A tryptophan on a strand of the transcriptional activator RfaH, from Paracoccaceae, marks one edge of the site approached here by an antibody Fv. The rest is mostly helix and loop. All structures and binding effects described are computed, and none has been measured.

Target: MTRGSVEEPDELDPRWYVVRSKPHKESFAGANLENQGFQVFLPKLLKTVRHARRTREVRAALFPRYLFVRLDLASGPWRAVMGTYGVSQLVTDGSLPIAAPRGLVESLIAAADPAGVVDLTRELRPGQAVELLSGPLAGQVGRLVALDGAGRARVLLELLGAEREISLPSSELAPTGGRA

Starting Fv: VH: DVQLQESGPSLVKPSQTLSLTCSVTGDSVDRTRYSWIRKFPGNRLEYMGYVRFLGRVFYNPSLKSRISITRDTSKNQYYLDLNSVTTEDTATYYCANLSTGYWGQGTLVTVSA VL: DIVLTQSPATLSVTPGNSVSLSCRASQSVEELLHWYQQKSHESPRLLIKFVSQSVSGIPSRFSGSGSGTDFTLSINSVETEDFGMYFCQQNLDSSRTFGGGTKLEIK

The predicted pose of the binder on its target:
Amino acid sequence: MTRGSVEEPDELDPRWYVVRSKPHKESFAGANLENQGFQVFLPKLLKTVRHARRTREVRAALFPRYLFVRLDLASGPWRAVMGTYGVSQLVTDGSLPIAAPRGLVESLIAAADPAGVVDLTRELRPGQAVELLSGPLAGQVGRLVALDGAGRARVLLELLGAEREISLPSSELAPTGGRA
Amino acid sequence: DVQLQESGPSLVKPSQTLSLTCSVTGDSVDRTRYSWIRKFPGNRLEYMGYVRFLGRVFYNPSLKSRISITRDTSKNQYYLDLNSVTTEDTATYYCANLSTGYWGQGTLVTVSA
Amino acid sequence: DIVLTQSPATLSVTPGNSVSLSCRASQSVEELLHWYQQKSHESPRLLIKFVSQSVSGIPSRFSGSGSGTDFTLSINSVETEDFGMYFCQQNLDSSRTFGGGTKLEIK
Repeated sequence: MTRGSVEEPDELDPRWYVVRSKPHKESFAGANLENQGFQVFLPKLLKTVRHARRTREVRAALFPRYLFVRLDLASGPWRAVMGTYGVSQLVTDGSLPIAAPRGLVESLIAAADPAGVVDLTRELRPGQAVELLSGPLAGQVGRLVALDGAGRARVLLELLGAEREISLPSSELAPTGGRA
Repeated sequence: DVQLQESGPSLVKPSQTLSLTCSVTGDSVDRTRYSWIRKFPGNRLEYMGYVRFLGRVFYNPSLKSRISITRDTSKNQYYLDLNSVTTEDTATYYCANLSTGYWGQGTLVTVSA
Repeated sequence: DIVLTQSPATLSVTPGNSVSLSCRASQSVEELLHWYQQKSHESPRLLIKFVSQSVSGIPSRFSGSGSGTDFTLSINSVETEDFGMYFCQQNLDSSRTFGGGTKLEIK
């Protein structure tokens, strides 16, 4: 089996977790969480937008409606995240927060400038952007979370303003080359 | 309860390096962003930069070639080094966490021969 | 960098009157705008966070309003202890810019 497991397991060490913000409130949620003493990271990208005869660059959330918070579930007041201004929810598997894959957030931080803007000229592993080639989600772009030894990949997608992890054959993915 | 306290010399000669320490109690310097701000005679505030978790930094571009902000998580301190000072660097220097609104008391540093 | 422009630079007021201080940003700072007071020989003190949210220990006569690029700090019935410098400050991006300040002084 292929989960080159990182030790699963020590739920006692600090990990990065996923926060869903209210619409258009990613920065507001992040600032309020930071005010409570949480470590947060809101990855952004530079987008070029055109309006009328003008072109401008804007900073947009890399994952709309999502940001990361570092929590120690054993000793910290992590339930306070859910009551924070601008936060809709802390993403859970029904009862406990779902940790981001180990190393993902650290890689995004390393690729980001001080404002949190990710430099798209750097390779991220895991976390590489991939496009789905087939199925009802063909043409969607997601982020590679993991590959297993059985030829499957877990990909993090944004669907309808929510991020979802899906599993599909790796042969149904391609690196993005501007196909978005 | 979070407290910040600046320490370092009050007098520095031109062309030397101004070095200050901020000691933090009640919070970890690695947890969020910790900043240096200075206030000039005439009441203008200048944001100098920060250090944050994983040791990542931001520096005001006007200071970029002269400034270094570092931290020591084991001592729960962070530091300002400002190289090649002139009399125009005379100011009250504050350490602060602008996310939480906690500030040190400030330390006046005079640059003169 | 996001530039914050405060006006007026100096505001003279008789205690008991109400005043408004203006802060304009060169681009949207969303809700991530804060107001500080600095009296002589003191560190800056946070008065209002996130445009309009109250801060514990701050008198209710201080209030904030605005959105996007235009923000106002209001002081109802100014007291003698309120004289000093007032700064707006943004936390949207890493530059953490302060405004140039408004001096509130006795008329």

Numbering is sequential along each chain, not an antibody scheme. Initially, heavy-chain CDR-H1 meets target Glu34, Gly37 and Gln39, while CDR-H2 covers target Trp16, Ile109 and Pro114. The light chain lies along the helix bearing target Phe28 and Ala31. Each candidate is made from, and compared with, the best design so far, called the incumbent.

Heavy-chain p.Asp30His + light-chain p.Glu30Asn + light-chain p.Phe50Met is predicted to weaken binding greatly. No reliable pose emerges. Light-chain Phe50 rests against target Phe28, Ala31, Asn32 and Asn35, and flexible methionine may replace its flat ring poorly, although the other mutations could share the blame.

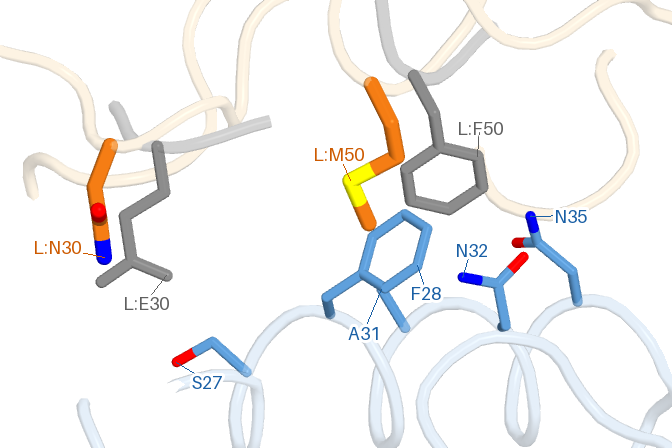
Light-chain p.Phe50Met + p.Glu30Asn overlaid on the earlier pose near target Ser27, Phe28 and Asn35, with old side chains gray, new ones orange and target residues blue. Dashes in these pictures mark polar contacts in a single prediction; the text follows the consensus of the predictions, so the two can differ.

Heavy-chain p.Asp30Thr + p.Arg31Ser + p.Phe53Leu is a much poorer predicted binder. In the incumbent, these positions together hold target Trp16, Gly37, Gln39 and Ile109. The candidate cannot be placed with confidence, so its contacts offer no explanation.

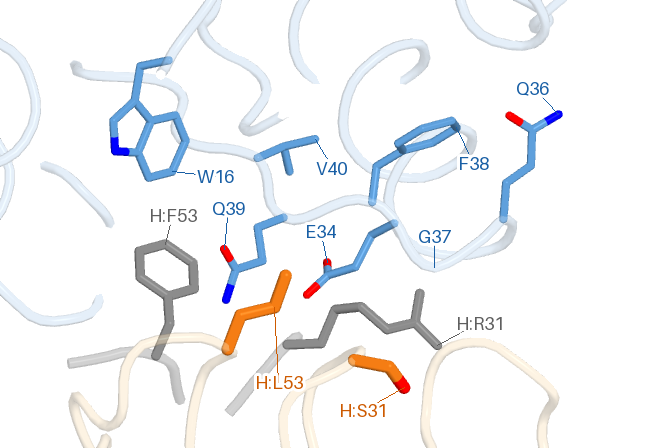
Heavy-chain p.Phe53Leu + p.Arg31Ser overlaid on the earlier pose near target Trp16, Gly37 and Gln39.

Heavy-chain p.Phe53Tyr + p.Phe58His is strongly disfavored by the calculation, and its pose is uncertain. Both mutations add polarity to rings that lie against largely nonpolar surface: target Trp16 and Ile109 for the first, target Pro114 for the second. Either might carry a desolvation cost.

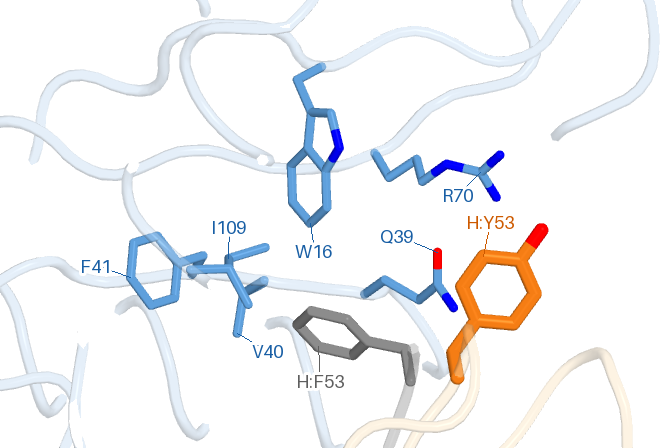
Heavy-chain p.Phe53Tyr overlaid on the earlier pose near target Trp16, Gln39 and Ile109.

With heavy-chain p.Gly101Phe, the modelled interaction gets much stronger, and this candidate becomes the incumbent. The CDR-H3 glycine makes no lasting contact, whereas phenylalanine settles against target Asn35. Light-chain Lys49 gains a hydrogen bond to that same asparagine, while heavy-chain Thr32 leaves target Glu34. The ring probably fills vacant space beside the helix and may also stiffen the loop.

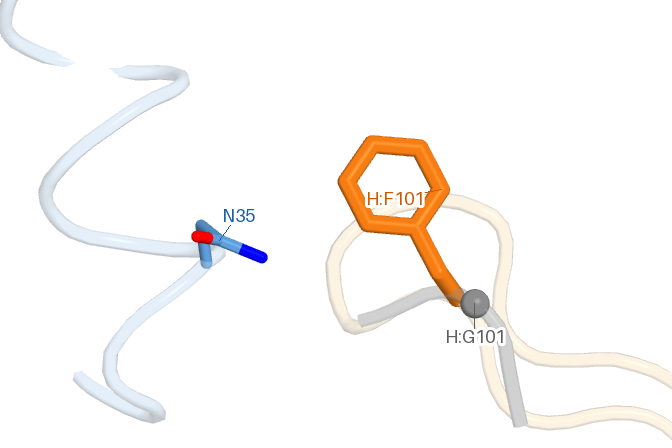
Heavy-chain p.Gly101Phe beside target Asn35.

Heavy-chain p.Asp30Thr + p.Phe53Leu + p.Arg56Lys leaves predicted binding essentially unchanged and is not kept. Threonine bonds to target Gln39 through its backbone, and leucine retains the phenylalanine's partners. Lysine extends the arginine's backbone bonding from target Ala112 to Ala110, but light-chain Ser94 loses its bond to target Pro114. The first two mutations, previously part of a disfavored set, are thus tolerated in this context.

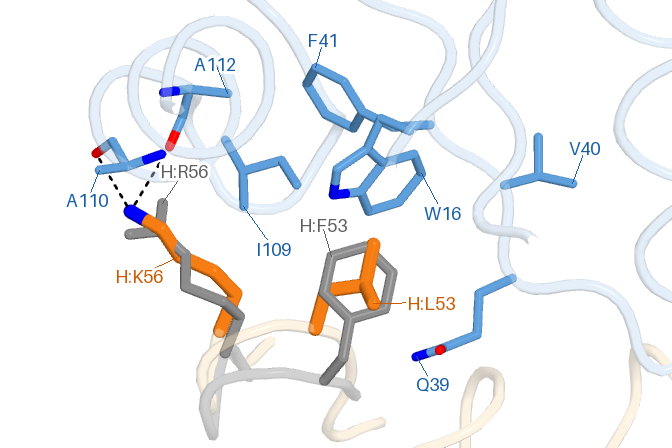
Heavy-chain p.Phe53Leu + p.Arg56Lys near target Trp16, Gln39, Ala110 and Ala112.

For heavy-chain p.Arg31Ser + p.Arg52Tyr + p.Arg56Lys, the predicted effect is positive, and all three enter the incumbent. Serine gives up the arginine's contact with target Gly37, while tyrosine preserves a hydrogen bond to the backbone of target Val40. Lysine bonds to the backbone of target Ile109, Ala110 and Ala112, where a helix ends and exposed carbonyls should suit a positive charge. Heavy-chain Ser99 gains a bond to target Glu34, and light-chain Ser94 again loses its bond to target Pro114. No single mutation can be credited.

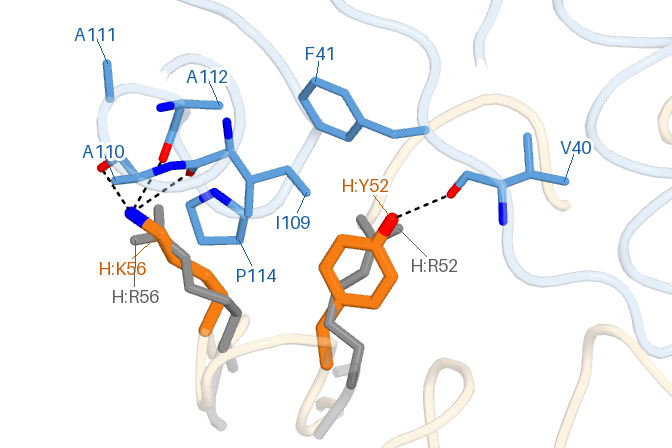
Heavy-chain p.Arg56Lys + p.Arg52Tyr near target Val40, Ile109, Ala110 and Ala112.

Heavy-chain p.Ser31Leu + p.Arg33Lys + p.Tyr52Val is predicted to weaken binding severely. No dependable pose is found. Valine cannot make the tyrosine's side-chain bond to target Val40, and lysine may not reproduce the arginine's salt bridge geometry with target Glu34.

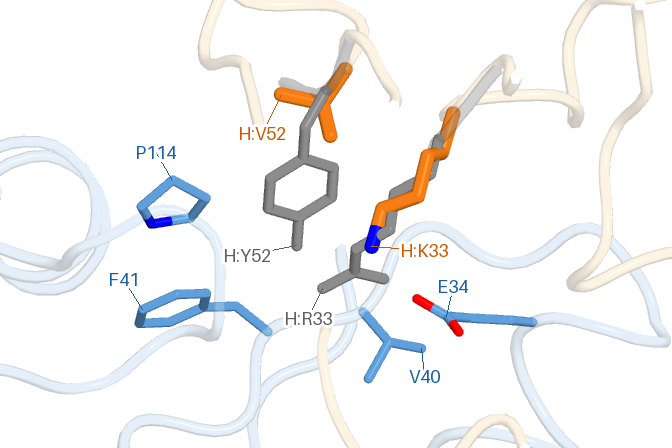
Heavy-chain p.Arg33Lys + p.Tyr52Val overlaid on the earlier pose near target Glu34 and Val40.

Heavy-chain p.Ser31Leu alone gives a poorer predicted binder. Like serine, leucine only grazes target Gln39, and heavy-chain Ser99 loses its hydrogen bond to target Glu34. The added hydrophobic bulk apparently finds no partner. This smaller loss suggests that the other two mutations contributed to the preceding result.

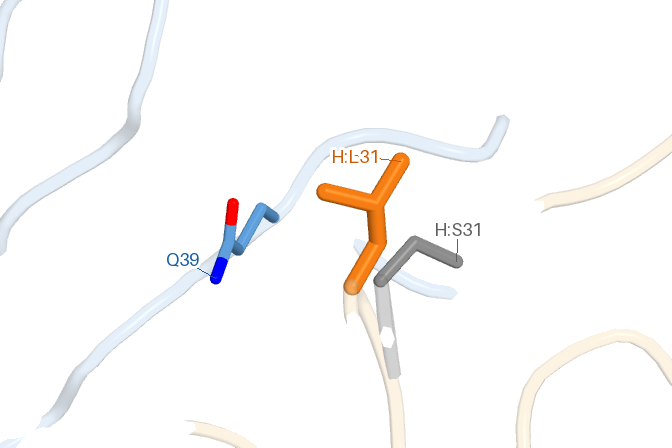
Heavy-chain p.Ser31Leu beside target Gln39.

With heavy-chain p.Ser31Thr + heavy-chain p.Phe101Asn + light-chain p.Phe50Tyr, the modelled interaction gets far weaker, and placement becomes unreliable. Both rings against target Asn35 are altered, one removed and the other given a hydroxyl. Losing heavy-chain Phe101 is a plausible cause, given its earlier benefit, but is not tested separately.

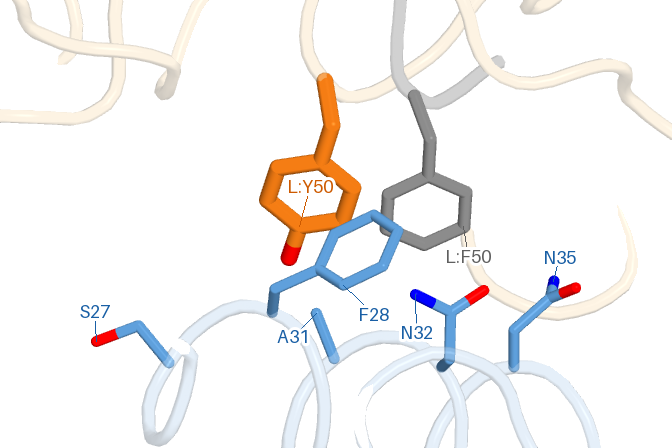
Light-chain p.Phe50Tyr overlaid on the earlier pose near target Phe28, Ala31, Asn32 and Asn35.

Heavy-chain p.Phe53Leu + p.Val57Ala is favored by the calculation, and both are carried forward. Leucine keeps target Trp16, Gln39 and Ile109 and also reaches Phe41, while alanine, like valine, only brushes target Pro114. Heavy-chain Tyr52 now leans on target Gln39, and heavy-chain Leu54 replaces Lys56 against target Ala110. Smaller side chains may let CDR-H2 seat more closely. Leucine did not reach target Phe41 in its earlier combination, so its surroundings probably matter.

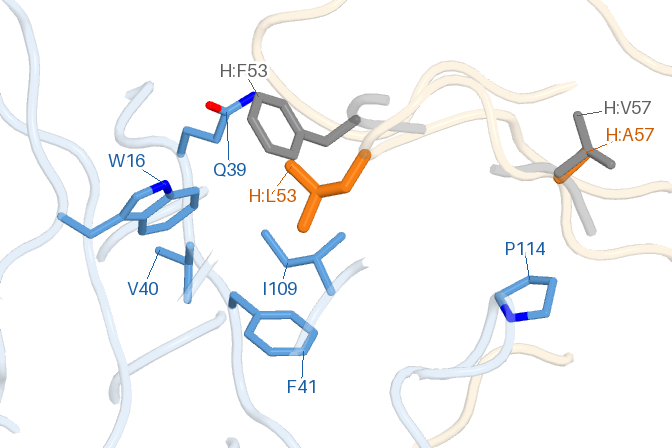
Heavy-chain p.Phe53Leu + p.Val57Ala near target Trp16, Phe41, Ile109 and Pro114.

Light-chain p.Gln27Leu has no appreciable predicted effect, and the incumbent stands. Glutamine makes only glancing contact with target Arg56 and leucine makes no steady contact, consistent with a peripheral position.

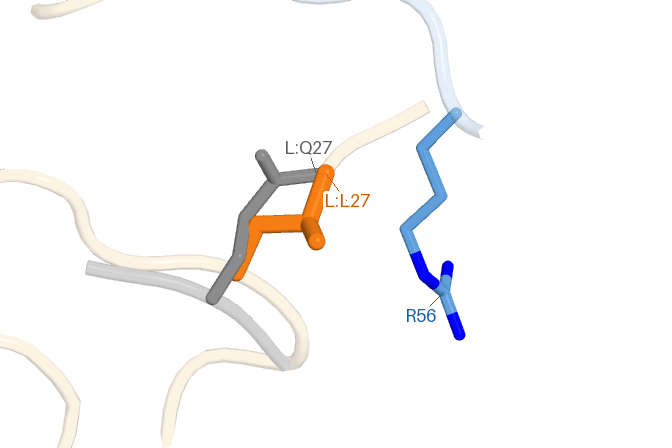
Light-chain p.Gln27Leu near target Arg56.

The predicted effect of heavy-chain p.Arg33Leu + heavy-chain p.Phe101Arg + light-chain p.Ser94Tyr is strongly negative. The salt bridge to target Glu34 and the ring contact with target Asn35 both vanish. The pose shifts, and heavy-chain Tyr50, Tyr52 and Leu53 lose contacts with target Pro114, Gln39 and Phe41, respectively. The new tyrosine covers target Arg59, Pro114 and Ala115, and light-chain Asp93 pairs with target Arg59, but these gains at the rim apparently cannot offset the central losses.

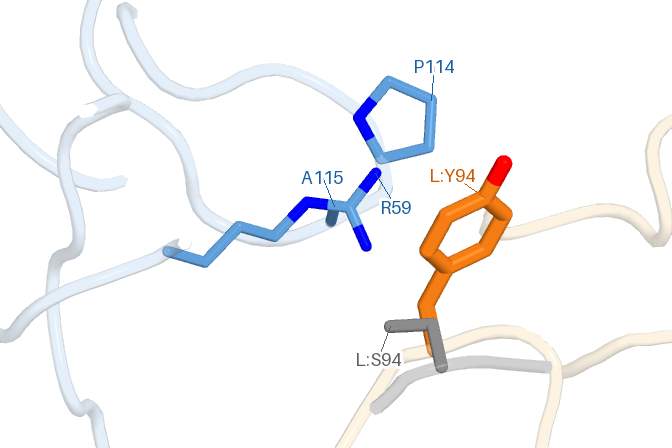
Light-chain p.Ser94Tyr near target Arg59, Pro114 and Ala115.

Heavy-chain p.Asp30Asn + p.Ser31Val + p.Tyr52Arg yields a far poorer predicted binder, with no trustworthy pose. All three original residues engage target Gln39, the first two through their backbones. Arginine at position 52 bonded to target Val40 in an earlier incumbent, so it is not inherently incompatible, and the cause remains unresolved.

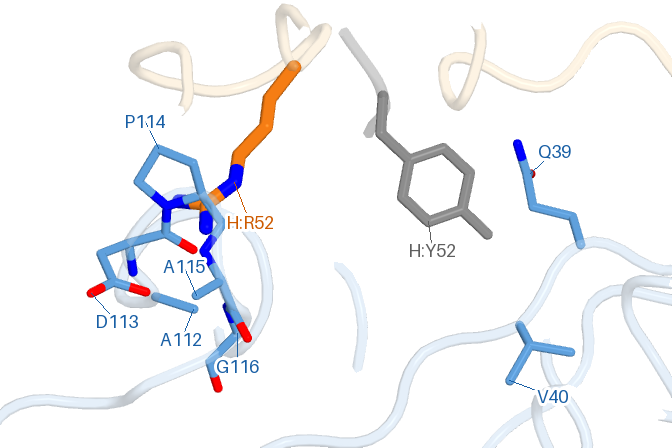
Heavy-chain p.Tyr52Arg overlaid on the earlier pose near target Gln39, Val40 and Pro114.

Heavy-chain p.Leu53Pro is predicted to weaken binding sharply. This mutation alone leaves the pose undetermined. Proline probably cannot span target Trp16, Phe41 and Ile109 as leucine does, and its constrained backbone may distort CDR-H2.

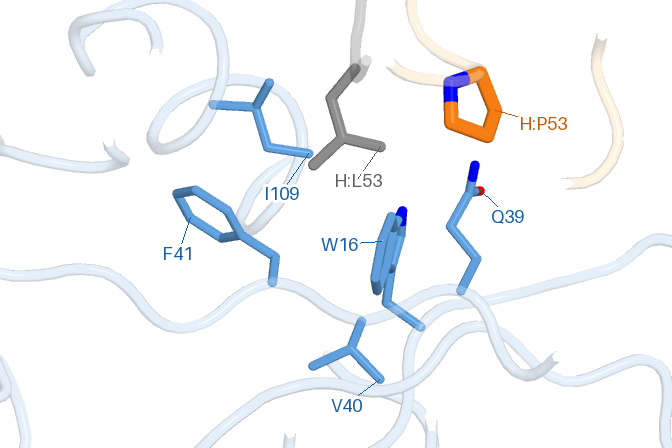
Heavy-chain p.Leu53Pro overlaid on the earlier pose near target Trp16, Phe41 and Ile109.

Heavy-chain p.Leu54Ile is neither favored nor disfavored by the calculation and is not adopted. Isoleucine stays against target Ile109 but loses Ala110, suggesting that the latter contact is dispensable.

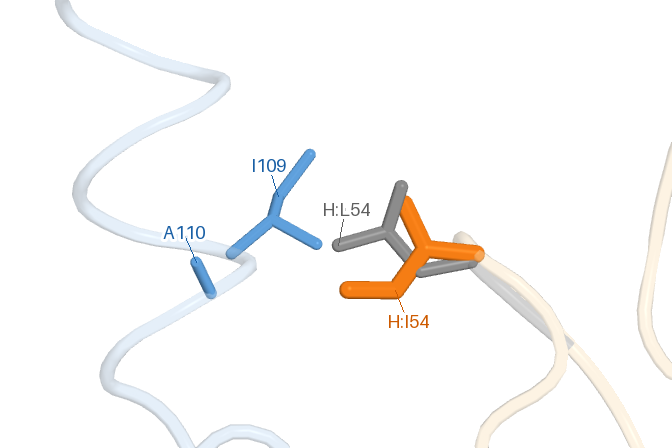
Heavy-chain p.Leu54Ile beside target Ile109 and Ala110.

With heavy-chain p.Asp30Trp + light-chain p.Leu32Phe, the modelled interaction gets weaker. Tryptophan keeps the backbone bond to target Gln39, phenylalanine keeps target Ser27, Phe28 and Ala31, and heavy-chain Tyr50 gains packing against target Pro114. The contacts do not explain the decline, though neither larger side chain finds a new partner.

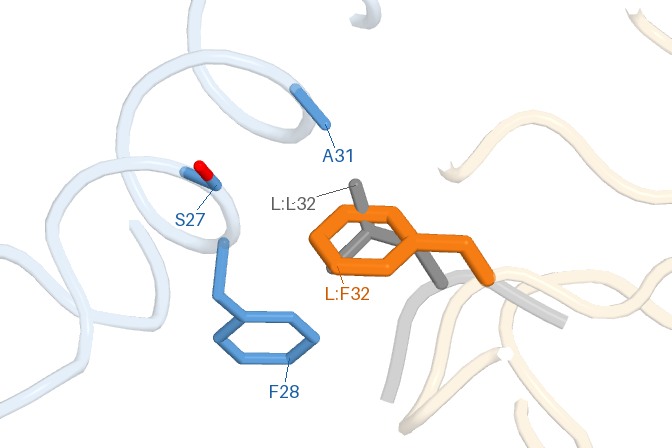
Light-chain p.Leu32Phe beside target Ser27, Phe28 and Ala31.

Light-chain p.Leu32Val leaves the modelled interaction about level, so leucine stays. The shorter valine releases target Ser27 but holds Phe28 and Ala31, and light-chain Ser94 gains contact with target Ala115. A small aliphatic group seems sufficient here.

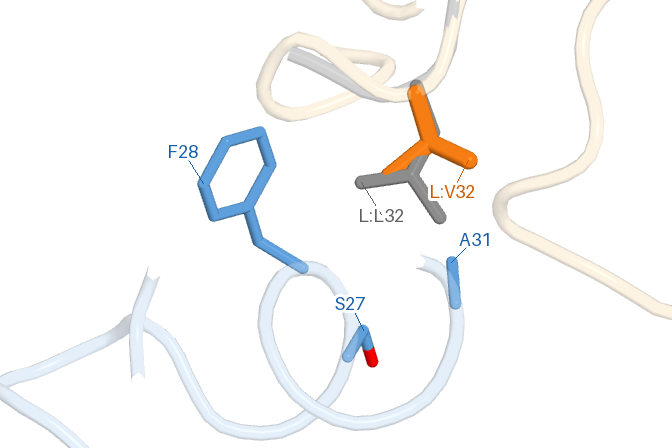
Light-chain p.Leu32Val beside target Ser27, Phe28 and Ala31.

The best design overall carries heavy-chain p.Arg31Ser + p.Arg52Tyr + p.Phe53Leu + p.Arg56Lys + p.Val57Ala + p.Gly101Phe, with the light chain unchanged. It is a far better predicted binder than the starting Fv, and its interface is modelled with confidence.

Final Fv: VH: DVQLQESGPSLVKPSQTLSLTCSVTGDSVDSTRYSWIRKFPGNRLEYMGYVYLLGKAFYNPSLKSRISITRDTSKNQYYLDLNSVTTEDTATYYCANLSTFYWGQGTLVTVSA VL: DIVLTQSPATLSVTPGNSVSLSCRASQSVEELLHWYQQKSHESPRLLIKFVSQSVSGIPSRFSGSGSGTDFTLSINSVETEDFGMYFCQQNLDSSRTFGGGTKLEIK

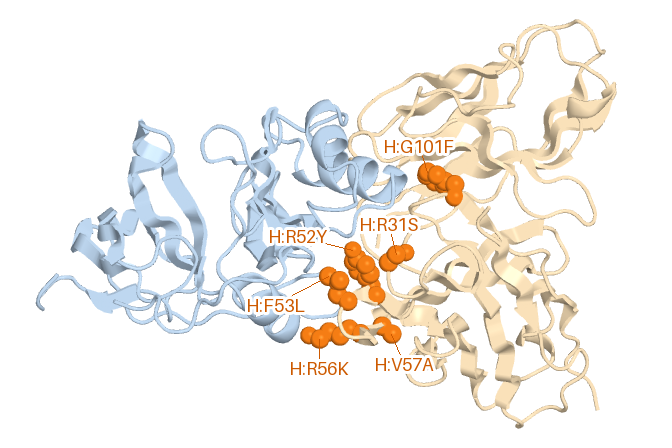
The whole final complex, with the target pale blue, the binder pale orange and side chains that differ from the start as orange spheres.

The predictions favor a binder that encloses target Asn35 with aromatic rings at heavy-chain 101 and light-chain 50, supported by a hydrogen bond from light-chain Lys49. Heavy-chain Phe101 is the only individually demonstrated gain. Next to it, target Glu34 is served by the charge of heavy-chain Arg33 and the hydroxyl of heavy-chain Ser99. The patch at target Trp16, Phe41 and Ile109 suits nonpolar side chains: leucine at heavy-chain 53, accompanied by alanine at 57, and leucine or isoleucine at 54. Exposed target backbone takes donors, with heavy-chain Tyr52 at Val40, Lys56 at the helix end and Tyr50 at Pro114. Serine is preferred to leucine at heavy-chain 31, and leucine or valine serves at light-chain 32.

The calculations argue against proline at heavy-chain 53. More tentatively, because the evidence comes from combined mutations, they discourage replacing heavy-chain Arg33, heavy-chain Phe101 or light-chain Phe50, adding polarity at heavy-chain 53 and 58, and placing large rings at heavy-chain 30 and light-chain 32.